# Side-chain swaps in a nanobody against an archaeal SAP domain-containing protein

The target, a SAP domain-containing protein from Euryarchaeota archaeon (possibly one domain of it): MSLASLLETHVKKDDLLKVNKGLGIQARGTKAELTKALLAVTDSSPTRTLTLFNKEVLQQICRKIGSSPTGTKEQLIKRIYSKELRPRK

The starting nanobody, numbered sequentially like the target: QVQLVESGGGLVQAGGSLRLSCAASGSTSGINRRGWYRQAPGKQRELVAAIFFDGFIKYADSVKGRFTLSRDNAKNTVYLQMNSLKPEDTAVYYCNVITDDAYWGQGTQVTVSS

Here is the predicted structure of the unmutated complex.
Amino acid sequence: MSLASLLETHVKKDDLLKVNKGLGIQARGTKAELTKALLAVTDSSPTRTLTLFNKEVLQQICRKIGSSPTGTKEQLIKRIYSKELRPRK
Amino acid sequence: QVQLVESGGGLVQAGGSLRLSCAASGSTSGINRRGWYRQAPGKQRELVAAIFFDGFIKYADSVKGRFTLSRDNAKNTVYLQMNSLKPEDTAVYYCNVITDDAYWGQGTQVTVSS
Repeated sequence: MSLASLLETHVKKDDLLKVNKGLGIQARGTKAELTKALLAVTDSSPTRTLTLFNKEVLQQICRKIGSSPTGTKEQLIKRIYSKELRPRK
Repeated sequence: QVQLVESGGGLVQAGGSLRLSCAASGSTSGINRRGWYRQAPGKQRELVAAIFFDGFIKYADSVKGRFTLSRDNAKNTVYLQMNSLKPEDTAVYYCNVITDDAYWGQGTQVTVSS
């Protein structure tokens, strides 16, 4: 799935708001609008984007996609990328 | 818990240069992004420049070619070199650091006179 779709599906609006407020970018509107603003700043990079969320949010994503929520933040991001974001040939 | 110390602001003539510094201390091992924002009177805070953990740098269009963001990882410090300053660059400049949470400096005033 796309990075935008992952964030809109599996991340709470409040967590997107928190990230966007911390970046000083658009921090109101729909989840889609918040996601678009975020991806513009990170140039849609999966790892650059996911590292902006705290570990608890990443664990929540892992649970929702059926991946292990254990380990370091880096391990959680790698699982999310490999499971849902890695390009298919 | 990240502490930020900003320095380098001040008054400068148009066309001049300033260099802002932001040193981070405390729990700094998880820094994902750091950079500078600015807020002019009556305007919303806007991104000036940011550097991500992977070295990617994002600049505001209004400062591209004039401002350069750099970092010194050994000192946990980022620098904003501001050249060819214009009166429109007058603002309070804020250092920002992102870990699991966002941290902000107290701000440093930059005033560019014509």

All structures and binding outcomes here were computed, and none was tested by experiment.

1. The first variant carried D100S in the nanobody's CDR3, where the aspartate had touched target N54 and formed a salt bridge with target K73. Predicted binding was reduced, and the starting design remained the parent sequence. No reliable pose emerged, perhaps because a neutral serine cannot balance a lysine's charge.

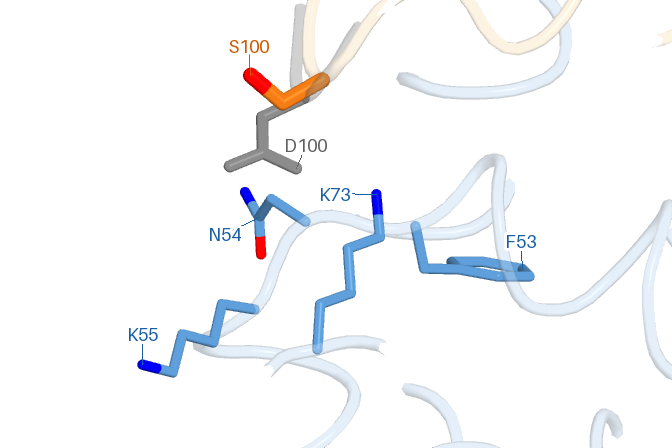
D100S beside target N54, K55 and K73, with the old side chain gray, the new one orange and target residues blue. Dashes in these pictures mark polar contacts in a single prediction; the text counts only contacts that most of the models share.

2. F53L/A102W changed a CDR2 ring lying against target T47, R48 and T51, and a CDR3 alanine touching target G22. The variant scored below the parent sequence and could not be docked with confidence. Either the lost ring or the bulky tryptophan could have been responsible.

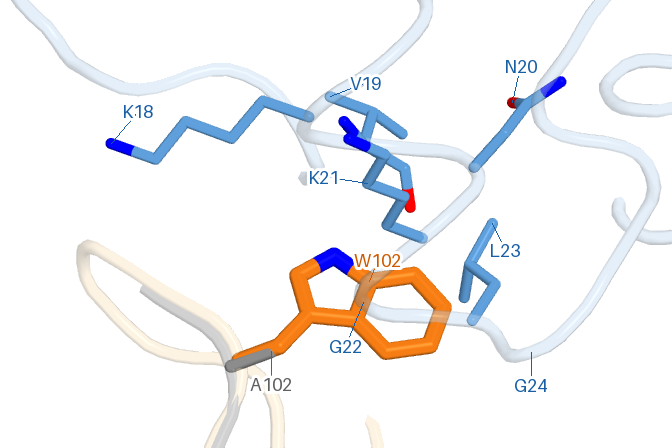
A102W near target K21, G22 and L23, overlaid on the parent's pose.

3. F52M/F56D replaced two CDR2 phenylalanines. F52 had contacted target V41, T42 and R48, and F56 target D43 and R48. The pair was computed to be strongly unfavorable. The binding geometry was uncertain, but losing two flat surfaces around the arginine, and possibly putting an acid near D43, could explain the result.

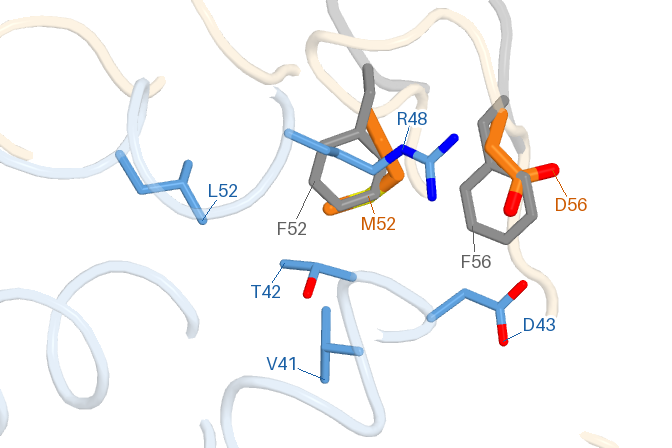
F52M/F56D near target V41, T42, D43 and R48, overlaid on the parent's pose.

4. I98Y altered a CDR3 residue nestled against target G22, L23 and L52. Predicted binding improved, and this variant became the parent sequence. Tyrosine kept all three contacts and added a hydrogen bond to the L52 backbone. That gain apparently outweighed the loss of the salt bridge between binder D100 and target K73.

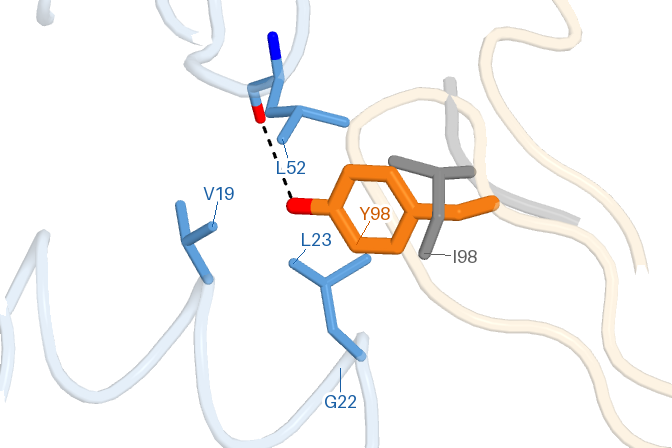
I98Y with target G22, L23 and L52.

5. F52I/F56G again replaced the rings lying against target V41, T42, D43 and R48. It ranked lower than the parent sequence. I52 only grazed target L23 and I25, G56 made no lasting contact, and binder N32 moved from target T51 to L52. The rings had probably helped hold CDR2 in place.

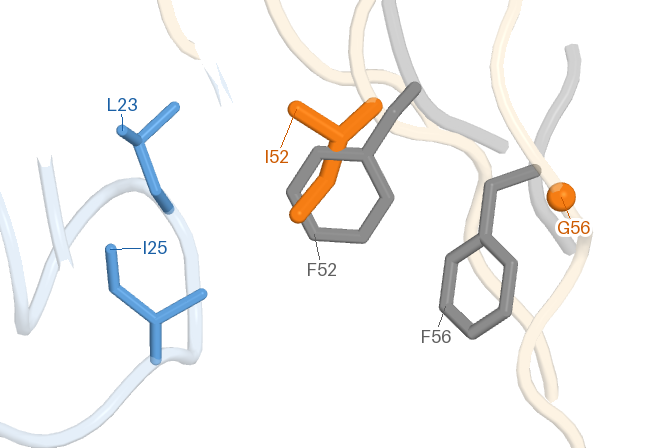
F52I/F56G with target L23 and I25, the parent overlaid on the variant's pose.

6. In N32D/D101T, the first swap changed a CDR1 asparagine that rested on target T51 and hydrogen-bonded to both its side chain and backbone. Binder D101, in CDR3, had no stable contact in this parent. Predicted binding was reduced. D32 lost the backbone bond, plausibly because aspartate lacks the amide donor. T101 stayed clear of the target, though an indirect effect was possible.

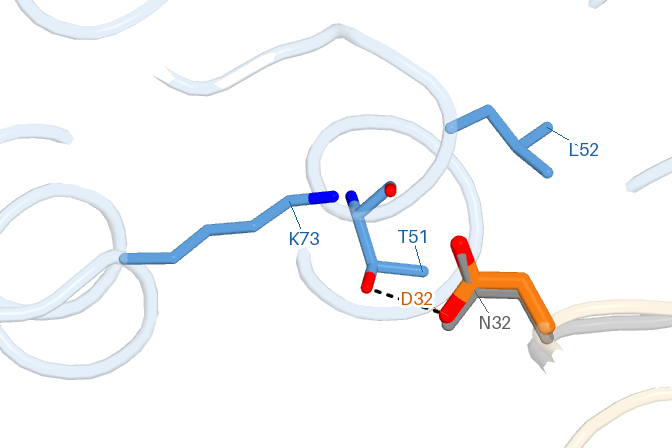
N32D with target T51, L52 and K73.

7. K58R exchanged a CDR2 lysine that only brushed target A40 and V41. Predicted binding was essentially unchanged, and the swap was not kept. Arginine reached the A40 backbone with a hydrogen bond, which may have been too peripheral to matter.

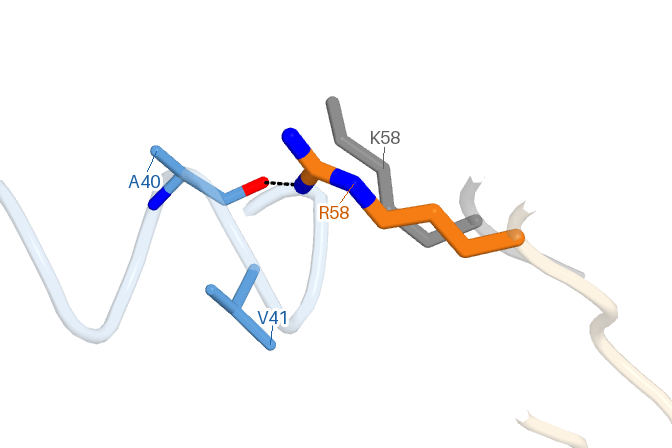
K58R with target A40 and V41.

8. F56G/A102N removed the ring against target D43 and R48 and put a polar side chain at the contact with target G22. The variant scored far below the parent sequence and yielded no dependable pose. Every variant lacking F56 so far had fallen behind, which suggested a role for that ring, although it had never been changed alone.

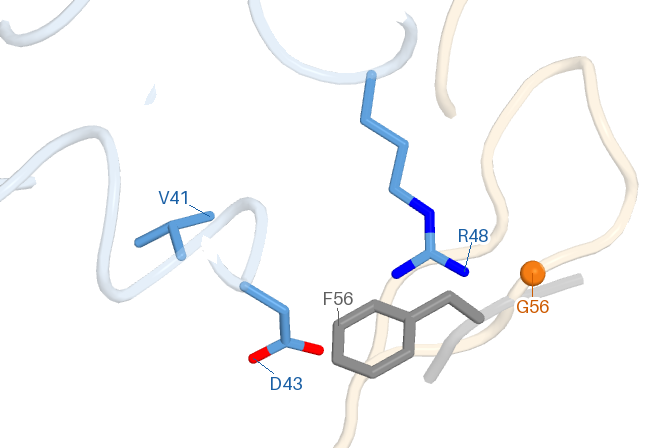
F56G with target V41, D43 and R48.

9. N32G/A102V replaced the asparagine bonded to target T51 and the alanine against target G22. The combination was computed to be unfavorable. Both new residues made only glancing contact with those partners. Binder D100 regained its salt bridge to target K73, but this seemingly did not make up for the looser fit.

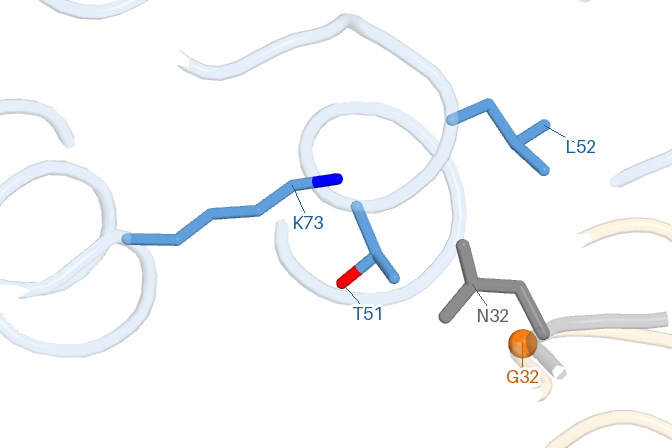
N32G with target T51, L52 and K73.

10. N32L/A102P changed the same two residues, the partners of target T51 and G22. It ranked much higher and became the parent sequence. L32 gave up the hydrogen bonds and lay against target T51 and L52, while P102 kept the G22 contact. Binder R33 gained a hydrogen bond to the target L23 backbone, although binder Y37 lost its packing on L23 and F53 its contact with target T47. Nonpolar packing by leucine and stiffening of CDR3 by proline could both have helped, and their contributions were not separated.

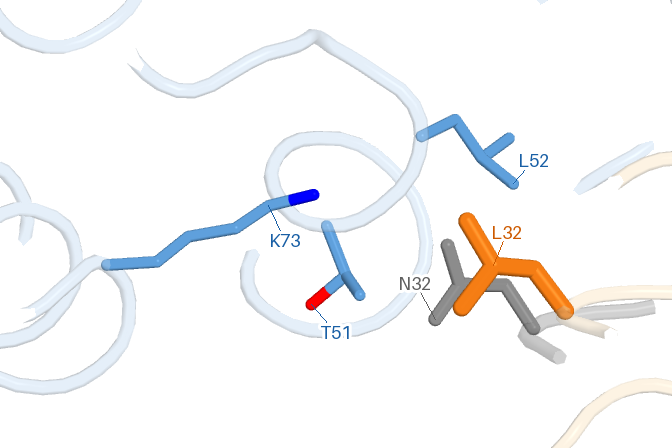
N32L with target T51, L52 and K73.

11. Y98D replaced the tyrosine that covered target G22, L23 and L52 and bonded to the L52 backbone. Predicted binding improved, making this the new parent sequence. The nanobody shifted, and D98 formed a salt bridge with target K73. Binder L32 left target L52 for K73 and E74, and binder R33 moved its backbone-directed hydrogen bond from target L23 to T51. The gain probably reflected the whole new arrangement as well as the charge pair.

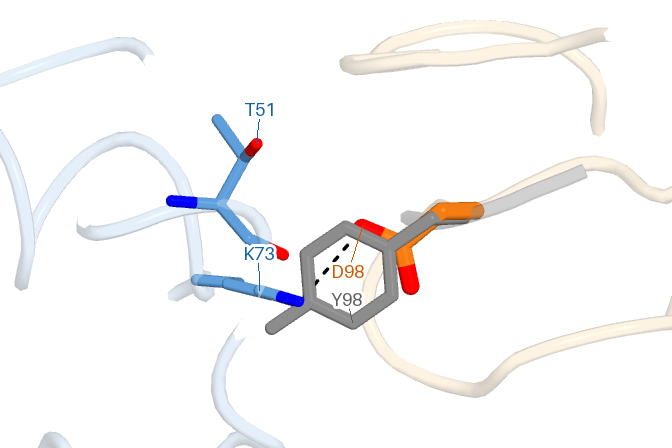
Y98D with target T51 and K73, the parent overlaid on the variant's pose.

12. F53D put an acid in place of the ring spanning target T47, R48 and T51. The swap was computed to be highly unfavorable. D53 found no steady partner despite the nearby arginine. Binder R33 also lost a hydrogen bond to target T51, framework L47 its backbone bond to target L23, and F52 its contact with target T42. The ring thus appeared to support the wider interface.

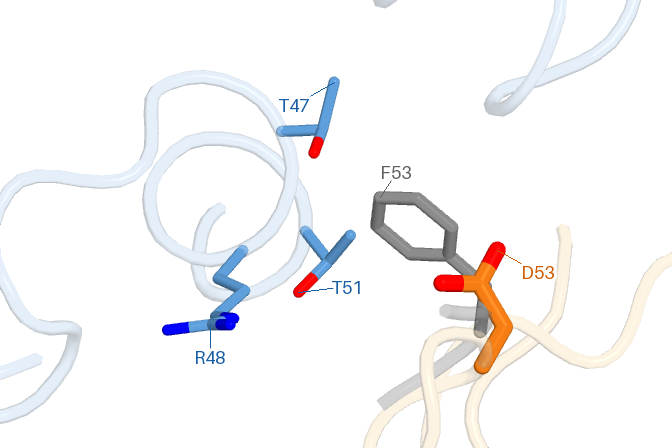
F53D with target T47, R48 and T51.

13. R33F/F56Y changed a CDR1 arginine that hydrogen-bonded to target T51, touched L52 and sat near the like charge of K73, along with the ring on target T42, D43 and R48. The variant ranked about level with the parent sequence, which was retained. Y56 preserved the ring's contacts and F33 still touched L52, but binder residues 32, 33 and 53 all lost their hold on T51. Relief of charge repulsion may have offset those losses.

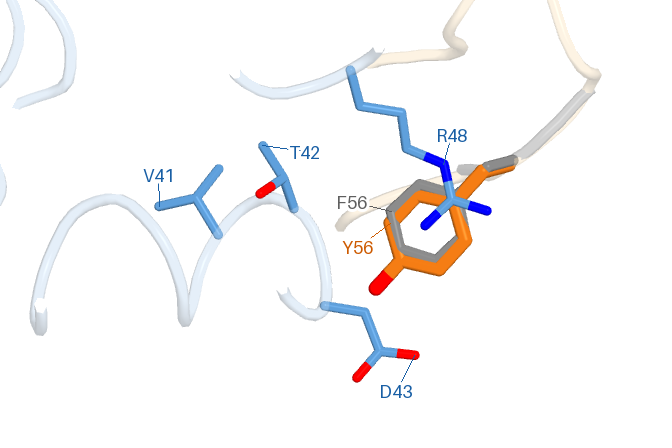
F56Y with target T42, D43 and R48.

14. L32H replaced the leucine lying against target T51, K73 and E74. Predicted binding was reduced. Histidine touched the same three residues, so the contacts alone did not explain the drop. Their carbon-rich portions may suit a nonpolar side chain better.

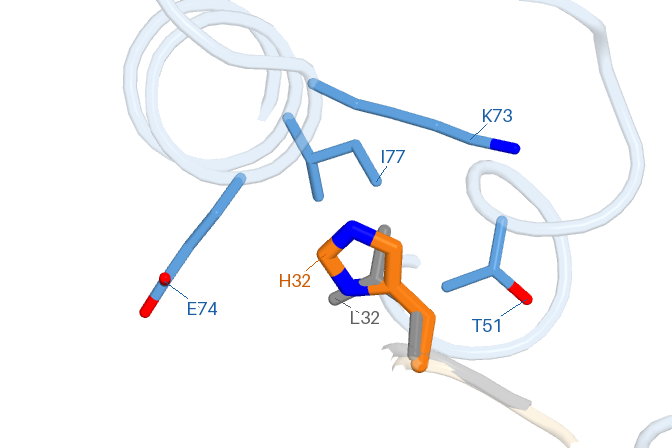
L32H with target T51, K73, E74 and I77.

15. F56T shortened the side chain that covered target T42, D43 and R48. This variant ranked much lower than the parent sequence. T56 touched only R48, hydrogen-bonding to it, and binder F52 lost target T42. A new salt bridge from binder K58 to target D43 did not compensate. With position 56 now changed alone, broad ring packing looked more valuable than added polar bonds.

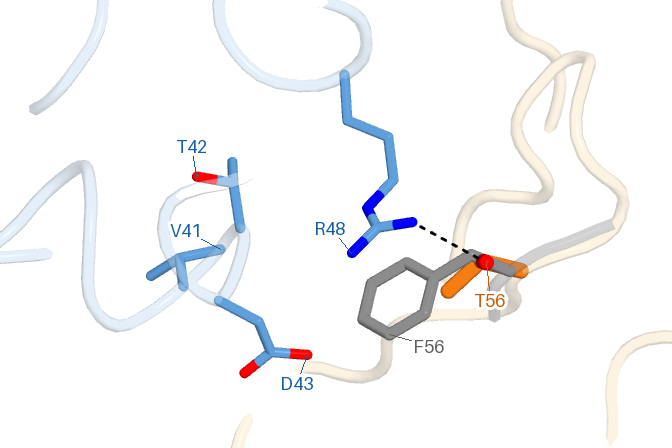
F56T with target T42, D43 and R48.

16. L32D/D98L exchanged the leucine on target T51, K73 and E74 with the aspartate paired to K73. Predicted binding was sharply reduced. D32 scarcely reached T51, L98 settled on target L52 without the salt bridge, and binder R33 lost its hydrogen bonds to T51. Binder Y37 gained a bond to the target G22 backbone. The composition was the same, so the placement of the charged and nonpolar groups presumably mattered.

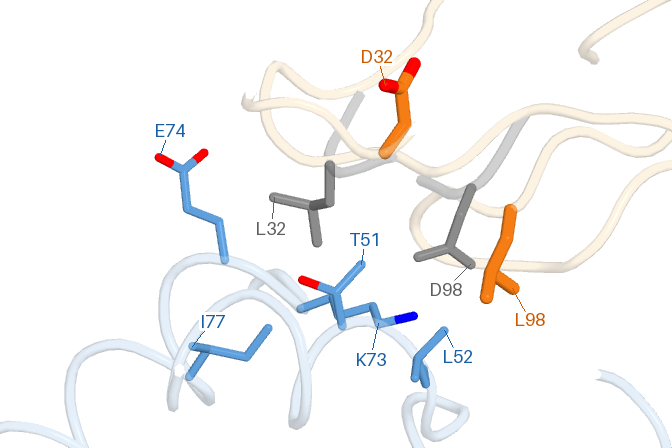
L32D/D98L with target T51, L52, K73 and E74.

17. F56R/D100A replaced the ring on target T42, D43 and R48 and an aspartate that now touched target T72, formed a salt bridge with K55 and hydrogen-bonded to the K73 backbone. The variant scored far below the parent sequence, with no trustworthy pose. Arginine might have been repelled by R48, and alanine could not pair with K55, so either swap could have contributed.

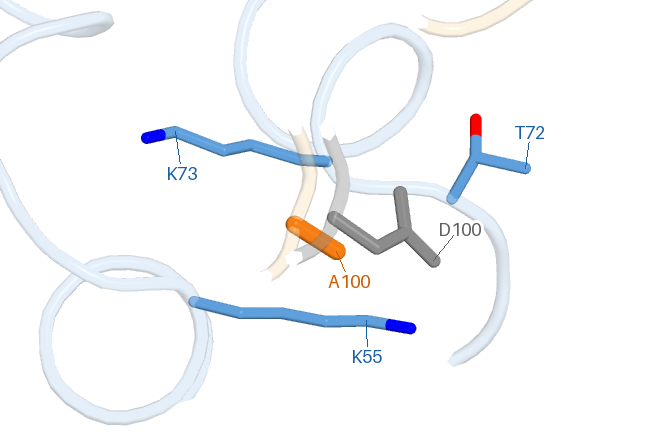
D100A near target K55, T72 and K73, overlaid on the parent's pose.

18. R33S trimmed the arginine that bonded to target T51 and touched L52, close to K73. It was computed to be strongly unfavorable. S33 barely reached T51, and binder F52 lost target T42. Since phenylalanine had been tolerated here alongside F56Y, size and reach toward L52 probably mattered more than positive charge.

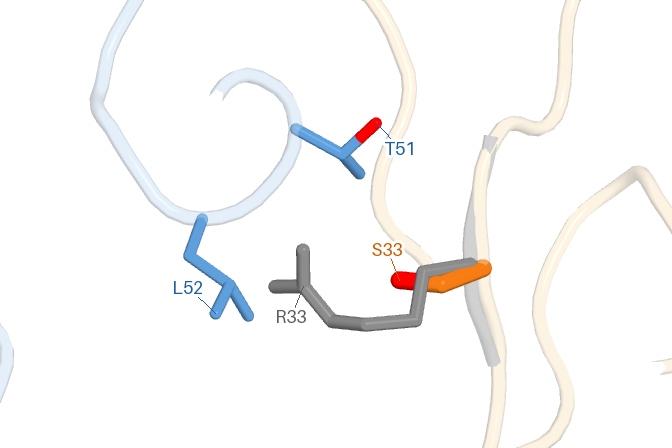
R33S with target T51 and L52.

19. F52Y/F56Q changed the ring now against target T42, R48 and L52 and its neighbor on target T42, D43 and R48. Predicted binding was greatly reduced, and the pose was unresolved. Losing the ring at 56 may have been enough, as with F56T, leaving the effect of the hydroxyl at 52 unknown.

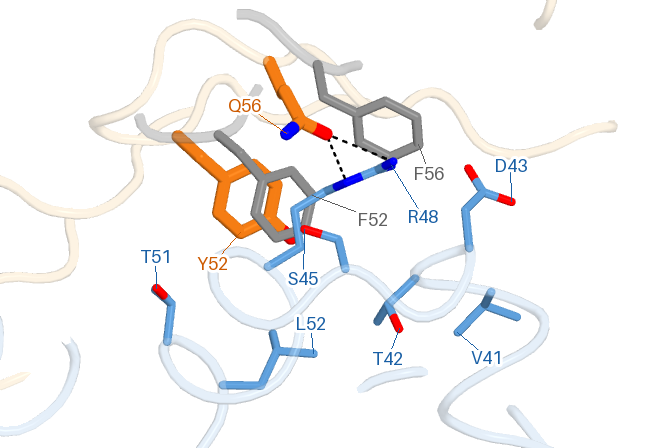
F52Y/F56Q with target T42, D43, R48 and L52.

The best design was variant 11, carrying N32L/I98D/A102P relative to the start. It ranked far above the starting nanobody and had a confidently predicted interface.

Its sequence: QVQLVESGGGLVQAGGSLRLSCAASGSTSGILRRGWYRQAPGKQRELVAAIFFDGFIKYADSVKGRFTLSRDNAKNTVYLQMNSLKPEDTAVYYCNVDTDDPYWGQGTQVTVSS

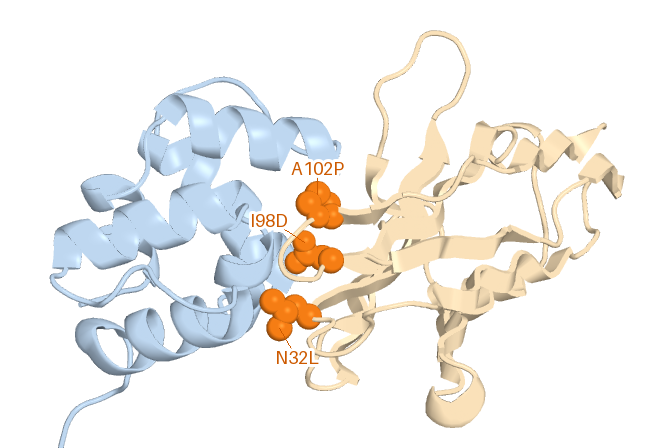
The final complex, with the target pale blue, the nanobody pale orange and side chains that differ from the start shown as orange spheres.

For this target, the predictions favor aromatic cover around R48 and its neighbors T42, D43, T47 and T51, supplied by binder F52, F53 and F56. The evidence was most direct at 53 and 56. Tyrosine appeared acceptable at 56, and 52 was never changed alone. Binder D54 added a salt bridge to R48 but was not varied.

Near target T51 and L52, the predictions favor a nonpolar leucine at binder position 32 and a large side chain at 33. Acids at binder positions 98 and 100 suited target K73 and K55 in the final pose. Proline at 102 came with the largest gain, though its own share was unknown. Framework Y37, Q44 and L47, also unvaried, met target K21 and L23.

The changes to avoid, by these predictions, are small or polar nonaromatic residues in place of the CDR2 rings, histidine or aspartate at 32, a short side chain at 33, and removal of the acids facing the target's lysines.